Scientist: How does a binder hold a surface that is oily in one spot and acidic in the next, with a strand alongside whose backbone can still take hydrogen bonds? Oily side chains suit the first, polar or charged ones the second, and the strand asks for a backbone running close by. The target here is a phosphopantetheine-binding protein from Stappia, possibly one domain of it.
Target sequence: MVLTAEGMDAATIERLLDLVAKEGMVEREKLAVDATFEDLGIQSADMVVILMAVEEEFGVYIPVDGDLADARTLGDFLQVLAARMKEGAE
The binder is a nanobody, a single antibody domain that binds mainly through three variable loops, CDR1 to CDR3.
Starting nanobody: QVQLQESGGGLVQAGGSLRLSCAASGSISSIKVMGWYRQAPGKEREFVAGIFKRGLLAYADSVKGRFTISRDNDTVYLQMNSLKPEDTAVYYCAALFSDSVGDTGDVDYWGQGTQVTVSS

Computed backbone of the complex, before any changes:
């Protein structure tokens, strides 16, 4: 399955998923679009580390208390990130 | 209740193009994903492409670069370019209240299907 979105092409999504796997200590194969963070074992502290890595790699700041606060699945997370990358091309 | 109305199937030569349409009506506010699945003769129904409510797009590896899913209001389109005989199947529009596109058992509503036949 190949994912894409406006503001974030497939190659960028793959880099993001690699970051999530690395920083969240989750097997890459478990990153299904419908996987919940709870099922993946990704907690709030892990999310902070992941978002710091995203900012370092892509230059995009994503606050945890905004739209991301309601994100429950990897698909929700990717959609929030795509929207922020589209807006935050600074 | 959700109603899905498909159109656009037909017979086409290999290398040709078709555009499928699916209009959704009824109680559509809870739909998280709309998409397309297909079932070739003797095979199980498989995911083709999906468009998520907030704009994430997903494609099966076998169609990436050839098929494009898009949405205009409550209508979802599948533009199929560079068609191959292996694309021959009944194509089904689907609506999901969840993100689980890989399991056909998680599809909440199906269209009736439209036949796509690609001749060599």
């Amino acid at each position: 399955m190949v994912l894409t979105a406006e503001g974030m092409d497939a190659a960028t999504i793959e880099r993001l998923l690699d970051l999530v796997a690395k920083e969240g200590m989750v097997e890459r194969e478990k990153l299904a679009v419908d996987a919940t963070f709870e099922d993946l074992g990704i907690q709030s502290a892990d999310m902070v580390v992941i978002l710091m890595a995203v900012e370092e790699e892509f230059g995009v700041y994503i606050p945890v208390d905004g739209d991301l606060a309601d994100a429950r699945t990897l698909g929700d997370f990717l959609q929030v990130l795509a929207a922020r990358m589209k807006e935050g091309a600074e | 209740q959700v109603q899905l109305q498909e159109s656009g199937g037909g017979l086409v030569q290999a290398g040709g193009s078709l555009r499928l349409s699916c209009a959704a009506s009824g109680s559509i506010s809870s739909i998280k994903v709309m998409g397309w699945y297909r079932q070739a003769p003797g095979k199980e129904r498989e995911f083709v492409a999906g468009i998520f409510k907030r704009g994430l797009l997903a494609y099966a590896d076998s169609v990436k670069g050839r098929f494009t899913i898009s949405r205009d209001n409550d209508t979802v389109y599948l533009q199929m370019n560079s068609l191959k005989p292996e694309d021959t199947a009944v194509y089904y529009c689907a609506a999901l209240f969840s993100d689980s596109v890989g399991d056909t058992g998680d599809v909440d509503y199906w269209g009736q299907g439209t036949q796509v036949t690609v001749s060599s």

Colleague: Residues are counted straight along each chain, not by an antibody scheme. And every structure and every effect on binding we discuss is computed by a prediction model; none is a laboratory measurement.

In the starting model, CDR2 runs beside the target's first strand, where Leu57 and Tyr59 pair backbone to backbone with the target's Thr4 and Val2. The binder's Phe47, Ala58 and Val101 rest on the target's Met1, and its Phe52 on the target's Val33. In CDR3, Asp99 and Ser100 meet the target's Asp34, with the target's Asp76 close to Asp99. Each step alters the best design so far, which I call the parent.

Scientist: The first step is V101R, in CDR3. What does a long, positively charged side chain do there in place of a small oily one?

Colleague: It is less likely to bind, by the model, so the starting design remains the parent. Val101 packs against the target's Met1. With Arg101 the model settles on no reliable placement, so there are no new contacts to compare. My inference is that a charged group is a poor partner for an oily methionine.

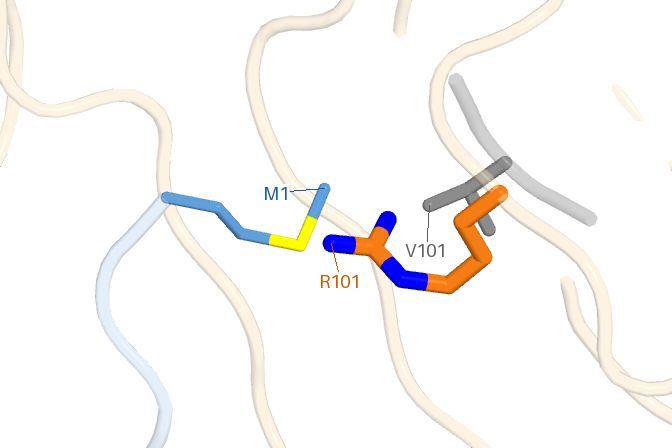
V101R, with the variant laid onto the starting design's pose: the old side chain is gray, the new one orange, and the target's Met1 blue. These views use one predicted model apiece and draw its polar contacts as dashes; the discussion ignores those that don't recur across predictions.

Scientist: Next, three replacements in CDR2 together: F52L, G55T and L57F. One ring goes, another arrives two turns of sequence later, and glycine gains a side chain.

Colleague: The trio is a poorer predicted binder, and the parent stands. Before the change, Phe52 packs on the target's Val33, Gly55 lightly grazes Thr4, Ala5 and Gln79, and Leu57 pairs with the backbone of Thr4. Afterwards the pose is too uncertain to read. Leu52 is still oily but smaller and without a ring, which may matter, yet nothing here separates the three.

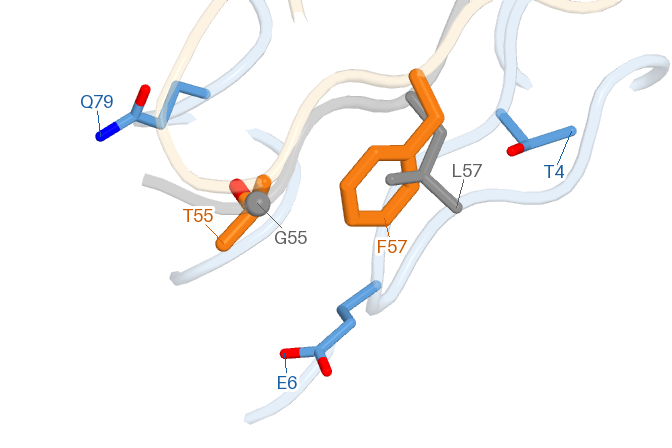
L57F and G55T beside the target's Thr4, Glu6 and Gln79.

Scientist: R54Y, also in CDR2, trades a positive charge for a neutral aromatic ring.

Colleague: The modelled interaction gets stronger, and R54Y joins the parent. Arg54 forms a salt bridge with the target's Asp67 and packs on Gln79, while its backbone hydrogen-bonds to Gln79. Tyr54 keeps that backbone bond and loses the salt bridge. The listed contacts don't explain the gain; they suggest only that the charge pair is not essential.

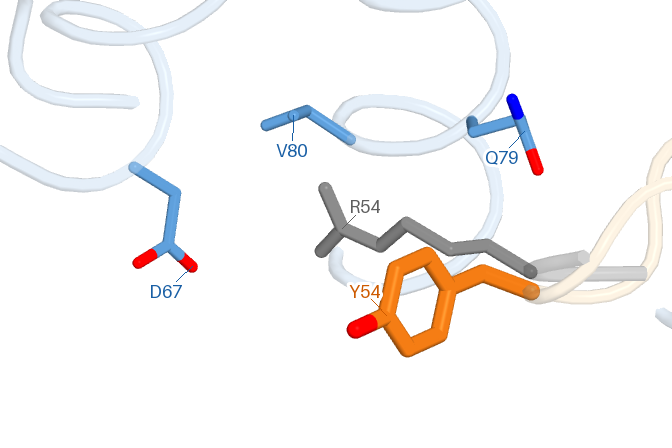
R54Y beside the target's Asp67, Gln79 and Val80.

Scientist: So the parent now carries Tyr54. The next step combines Y59F in CDR2 with S100A and V101I in CDR3: two hydroxyls go, and one oily side chain grows.

Colleague: Together they make a better predicted binder, and all three are carried forward. Phe59 does what Tyr59 did, pairing through its backbone with the target's Val2 and packing on Thr4, so the lost hydroxyl had no listed role. Ala100 gives up a hydrogen bond to Asp34 but still packs there. Ile101 only grazes Met1, and elsewhere the binder's Lys32 loses its salt bridge with the target's Asp76. On paper that is mostly loss, so the contacts don't account for the gain, and no single replacement can claim it.

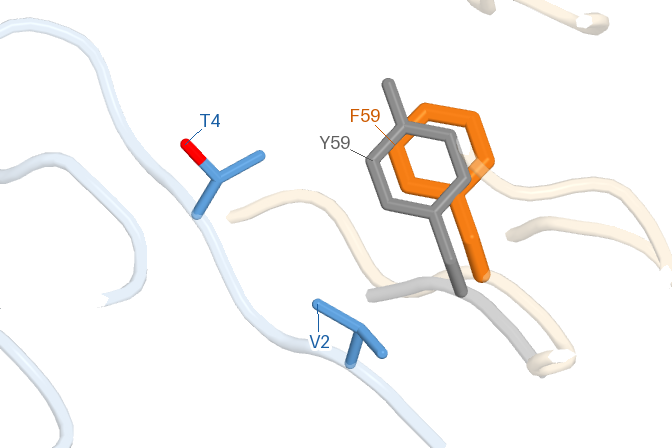
Y59F beside the target's Val2 and Thr4.

Scientist: Now L56T in CDR2, with I101A and G102S in CDR3. Two oily side chains shrink, one of them turning polar, and a glycine becomes serine.

Colleague: This is a far poorer predicted binder, and the parent is unchanged. Leu56 packs on the target's Leu78 and Gln79, while Ile101 and Gly102 lightly touch Met1. The variant has no dependable pose. A loss of oily surface at 56 and 101 is a plausible cause, but the step doesn't isolate it.

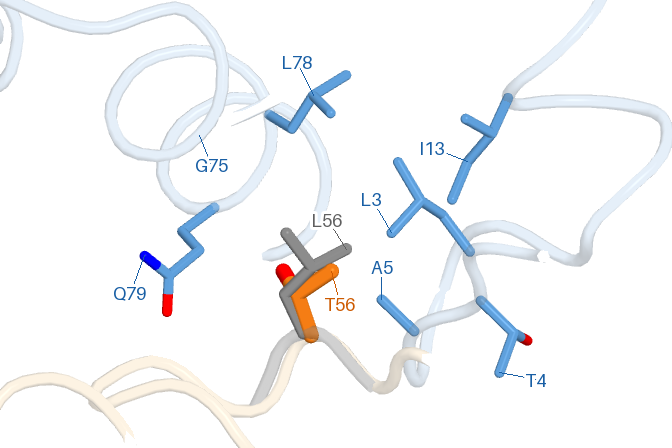
L56T, with the variant laid onto the earlier design's pose, among the target's Leu3, Thr4, Ala5, Ile13, Gly75, Leu78 and Gln79.

Scientist: D99G is a single replacement in CDR3. The target has acids nearby, so what happens when the binder's own acid is removed?

Colleague: It is much less likely to bind, by the model, and Asp99 stays in the parent. Asp99 packs on the target's Asp34 and hydrogen-bonds to Thr73, even with the like charge of Asp76 close by. Gly99 has no side chain to do either, and the model finds no trustworthy pose for it. The inference is that the contacts made by Asp99 outweigh the cost of its charge.

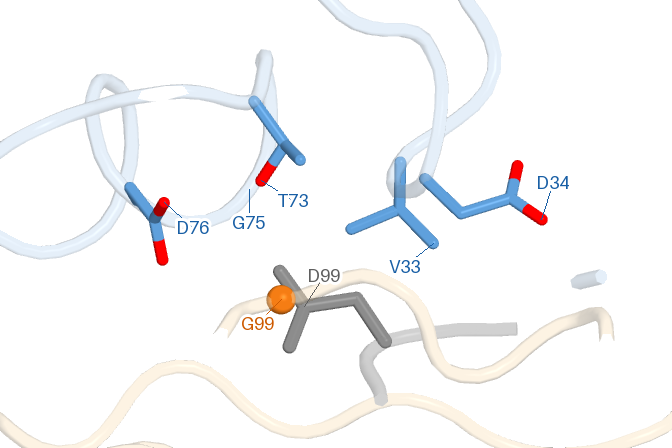
D99G near the target's Val33, Asp34, Thr73, Gly75 and Asp76.

Scientist: G55I, in CDR2, puts a bulky oily side chain where there was none.

Colleague: The modelled interaction gets much weaker, so glycine remains. Gly55 sits lightly against the target's Thr4, Ala5, Glu6 and Gln79. Ile55 packs on Ala82 and Ala83 instead. That is new oily contact, yet it brings no predicted benefit; probably the spot has little room for a large side chain.

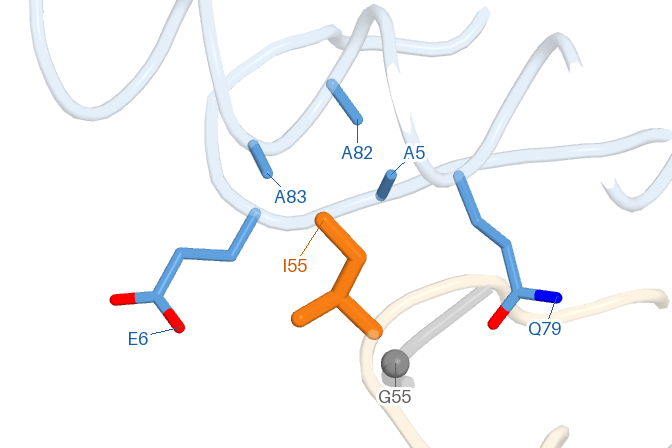
G55I beside the target's Ala5, Glu6, Gln79, Ala82 and Ala83.

Scientist: The next step pairs L57D in CDR2 with D99E in CDR3. One puts an acid in place of an oily residue, and the other lengthens an existing acid.

Colleague: The pair is a poorer predicted binder, and neither replacement is kept. Asp57 still pairs with the backbone of the target's Thr4 but no longer packs on it. Glu99 keeps the contacts with Asp34 and Thr73, adds a hydrogen bond to Gln79, and stays near Asp76. The only listed loss is at 57, where a charged side chain replaces an oily one, so suspicion falls there, though the step can't prove it.

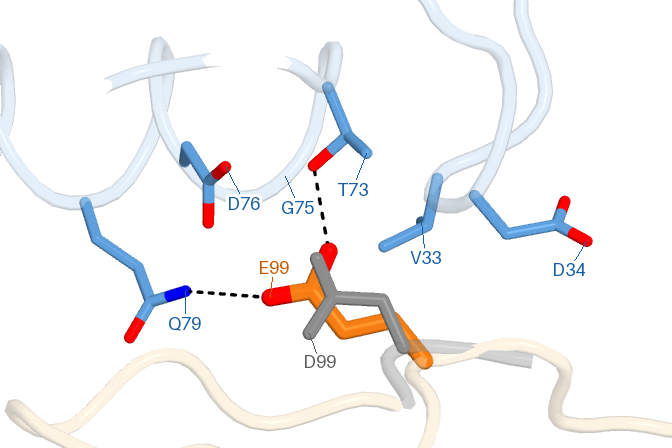
D99E near the target's Val33, Asp34, Thr73, Gly75, Asp76 and Gln79.

Scientist: G55A, L57Y and A58H come together, all in CDR2 and all adding bulk.

Colleague: By the model, this trio is far less likely to bind, and the parent holds. Gly55 grazes several target residues, Leu57 pairs with and packs on Thr4, and Ala58 packs on Met1. None of these contacts can be followed into the variant, whose pose is unreliable. Added bulk where the loop lies close to the target may be the trouble, but the three effects are tangled.

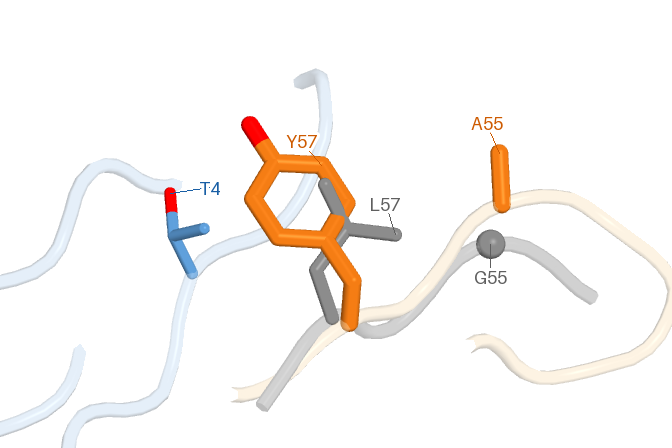
L57Y and G55A, with the variant laid onto the earlier design's pose, beside the target's Thr4.

Scientist: Back to position 54 with Y54I. Does any oily side chain serve there?

Colleague: Apparently not: Y54I is a far poorer predicted binder, and Tyr54 stays. Tyr54 packs on the target's Gln79 and hydrogen-bonds to it through its backbone. Ile54 has neither the ring nor the hydroxyl, and its pose isn't clear enough to show what remains. I infer that oiliness alone doesn't replace tyrosine beside a polar glutamine.

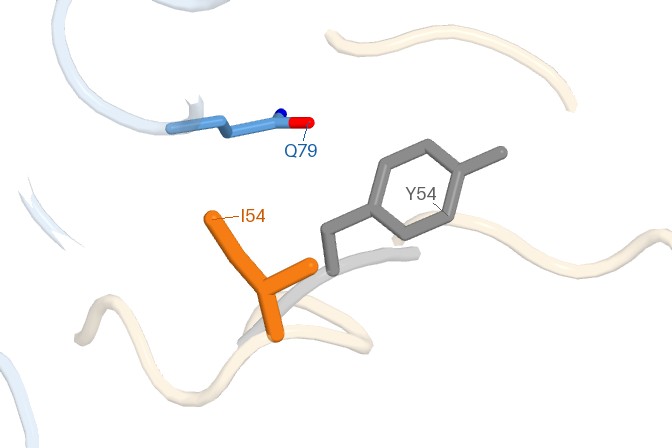
Y54I beside the target's Gln79.

Scientist: F52L appears again, this time alone.

Colleague: On its own it makes the modelled interaction much weaker, and Phe52 is retained. Phe52 packs on the target's Val33; the leucine variant yields no pose worth interpreting. Leucine is oily too, so the likely loss is the size and flat face of the ring. The earlier trio containing F52L also fared worse, which fits.

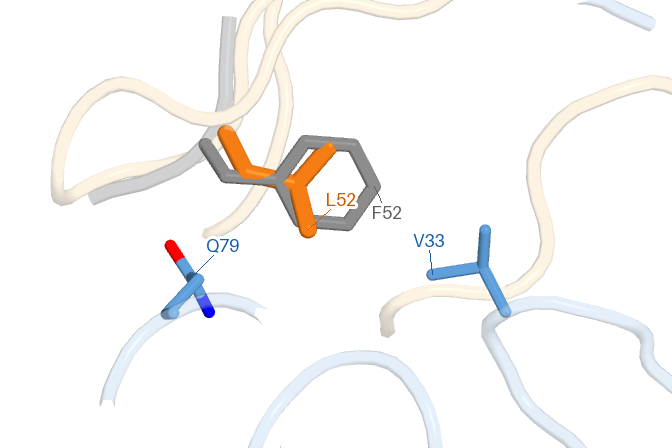
F52L beside the target's Val33 and Gln79.

Scientist: Y54H keeps an aromatic ring at 54, but a smaller and more polar one.

Colleague: It is less likely to bind, by the model, though the drop is not as steep as with isoleucine. Tyr54 remains in the parent. His54 keeps both the backbone hydrogen bond to the target's Gln79 and the packing on it, so the contacts don't explain the difference.

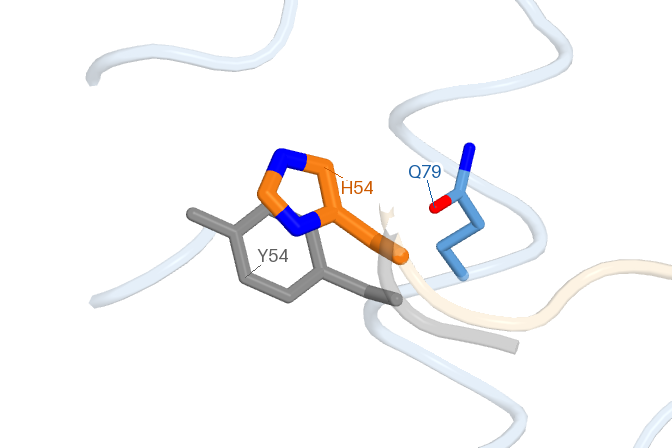
Y54H beside the target's Gln79.

Scientist: D99E returns, now paired with D106A, which removes an acid elsewhere in CDR3.

Colleague: The pair is a better predicted binder, and both replacements enter the parent. Glu99 repeats what Asp99 did: it packs on the target's Asp34, hydrogen-bonds to Thr73 and sits near Asp76. Position 106 has no steady contact with the target before or after. The contacts therefore don't explain the gain, and credit can't be divided between the two.

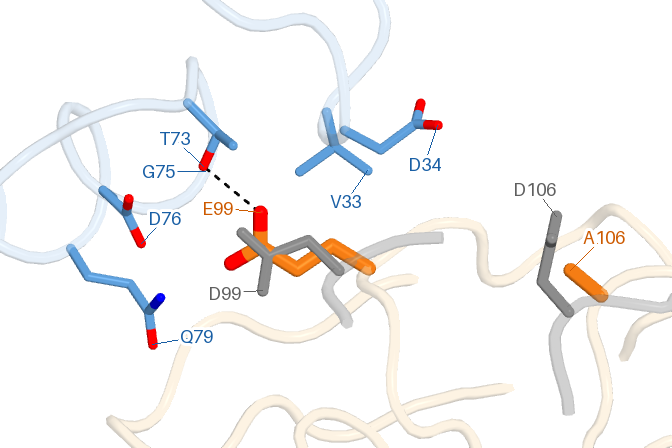
D99E, made together with D106A, near the target's Val33, Asp34, Thr73, Gly75, Asp76 and Gln79.

Scientist: With Glu99 and Ala106 in place, three subtle CDR2 replacements follow: F52Y, Y54F and L56I. A hydroxyl is added, another is removed, and a leucine changes shape.

Colleague: Subtle on paper, but the result is much less likely to bind, by the model. The parent keeps Phe52, Tyr54 and Leu56, which pack on the target's Val33, on Gln79, and on Leu78 with Gln79. The variant's pose can't be trusted. Perhaps the hydroxyls matter in where they sit, but which replacement does the harm is unknown.

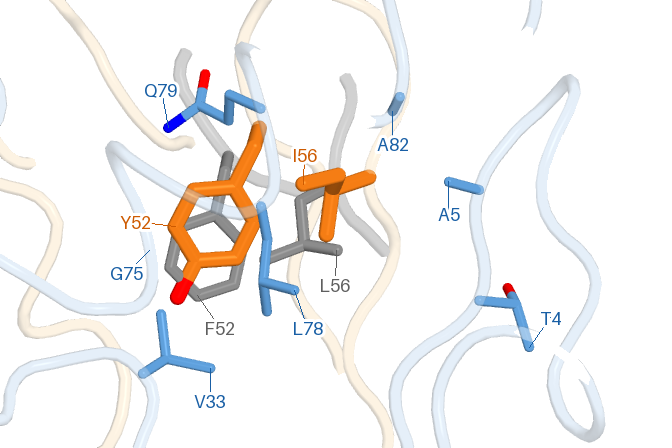
L56I and F52Y among the target's Thr4, Ala5, Val33, Gly75, Leu78, Gln79 and Ala82.

Scientist: L56Y and L57H replace two neighboring leucines with ring-bearing, more polar side chains.

Colleague: The modelled interaction becomes far weaker, and both leucines stay. Leu56 packs on the target's Leu78 and Gln79, and Leu57 pairs with the backbone of Thr4. Once more there is no firm pose for the variant. Compact oily side chains seem to suit this stretch better, though the two effects aren't separated.

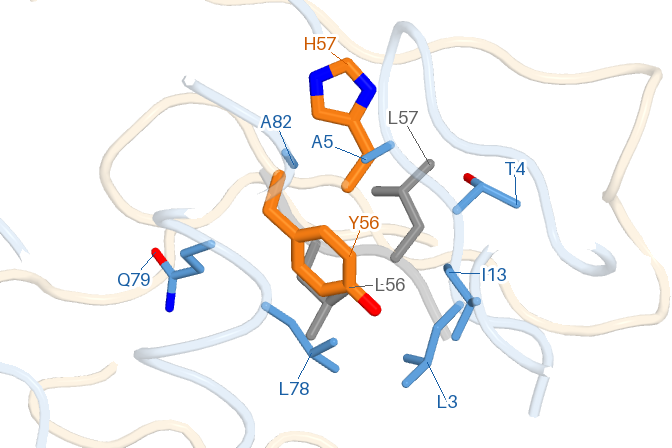
L56Y and L57H among the target's Leu3, Thr4, Ala5, Ile13, Leu78, Gln79 and Ala82.

Scientist: G102S, seen earlier inside a trio, is now tried alone in CDR3.

Colleague: Alone, it is a better predicted binder, and Ser102 joins the parent. Serine touches the target's Met1 as lightly as glycine did. The changes are at its neighbors: Glu99 now also packs on Thr73 and Ile101 on Val33, while Ala58 loses its packing on Met1. Serine may steady the loop, as it is usually less flexible than glycine. It also makes G102S an unlikely culprit in that earlier trio.

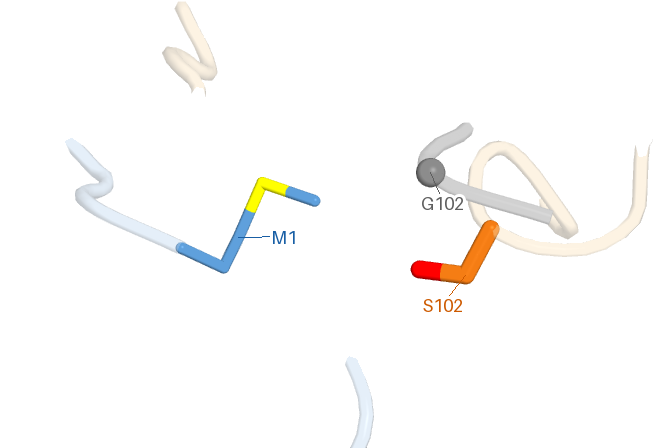
G102S beside the target's Met1.

Scientist: E99Q keeps nearly the same size and shape but removes the negative charge. Does that help beside the target's acids?

Colleague: No, it is a poorer predicted binder, and Glu99 remains. Gln99 still packs on the target's Asp34 and hydrogen-bonds to Thr73, and it gains a hydrogen bond to Asp76. It loses the packing on Thr73. Relieving the like charge near Asp76 evidently isn't enough, and the extra hydrogen bond doesn't make up the difference.

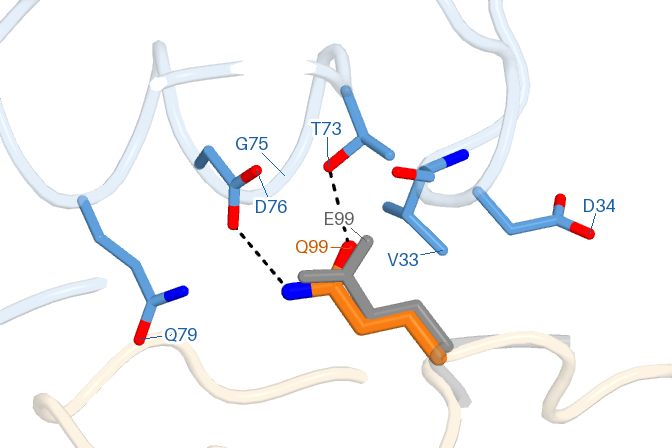
E99Q near the target's Val33, Asp34, Thr73, Gly75, Asp76 and Gln79.

Scientist: Which design comes out best overall, and how does it differ from the start?

Colleague: The best is the parent that carries Ser102. It has R54Y, Y59F, D99E, S100A, V101I, G102S and D106A, and it is a far better predicted binder than the starting design. The model is only moderately confident in its interface.
Final nanobody: QVQLQESGGGLVQAGGSLRLSCAASGSISSIKVMGWYRQAPGKEREFVAGIFKYGLLAFADSVKGRFTISRDNDTVYLQMNSLKPEDTAVYYCAALFSEAISDTGAVDYWGQGTQVTVSS

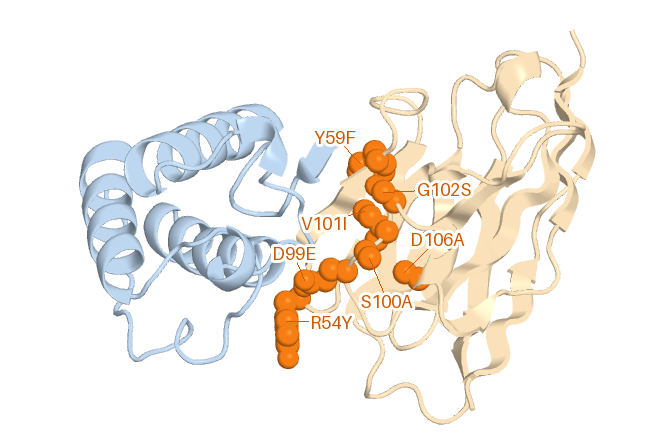
The whole final complex, with the target pale blue, the binder pale orange, and the side chains that differ from the start shown as orange spheres.

Scientist: So what does this target want from a binder?

Colleague: The predictions favor a CDR2 that lies along the first strand, with Leu57 and Phe59 pairing with the backbones of the target's Thr4 and Val2. Position 52 wants phenylalanine for Val33; leucine fails there even alone. Position 54 favors tyrosine against Gln79, ahead of arginine, histidine and isoleucine. Position 55 is best left as glycine: isoleucine clearly hurts, while alanine and threonine appear only in losing groups.

Scientist: And the two leucines?

Colleague: Keep 56 and 57 oily and compact, with less certainty, because every replacement there comes with others. At 56, threonine, isoleucine and tyrosine all sit in losing groups; at 57, so do phenylalanine, aspartate, tyrosine and histidine.

Scientist: What about CDR3?

Colleague: Position 99 needs an acid that reaches Thr73 and Asp34, despite Asp76 nearby. Glycine and glutamine both do worse, while glutamate's edge over aspartate is unproven. Position 101 suits an oily side chain near Met1 and Val33, and arginine is one to avoid. Serine at 102 helps by itself. Phe47, Asp61 and Lys64 also touch the target's first two residues, but they are never varied, so their worth is untested even in the model.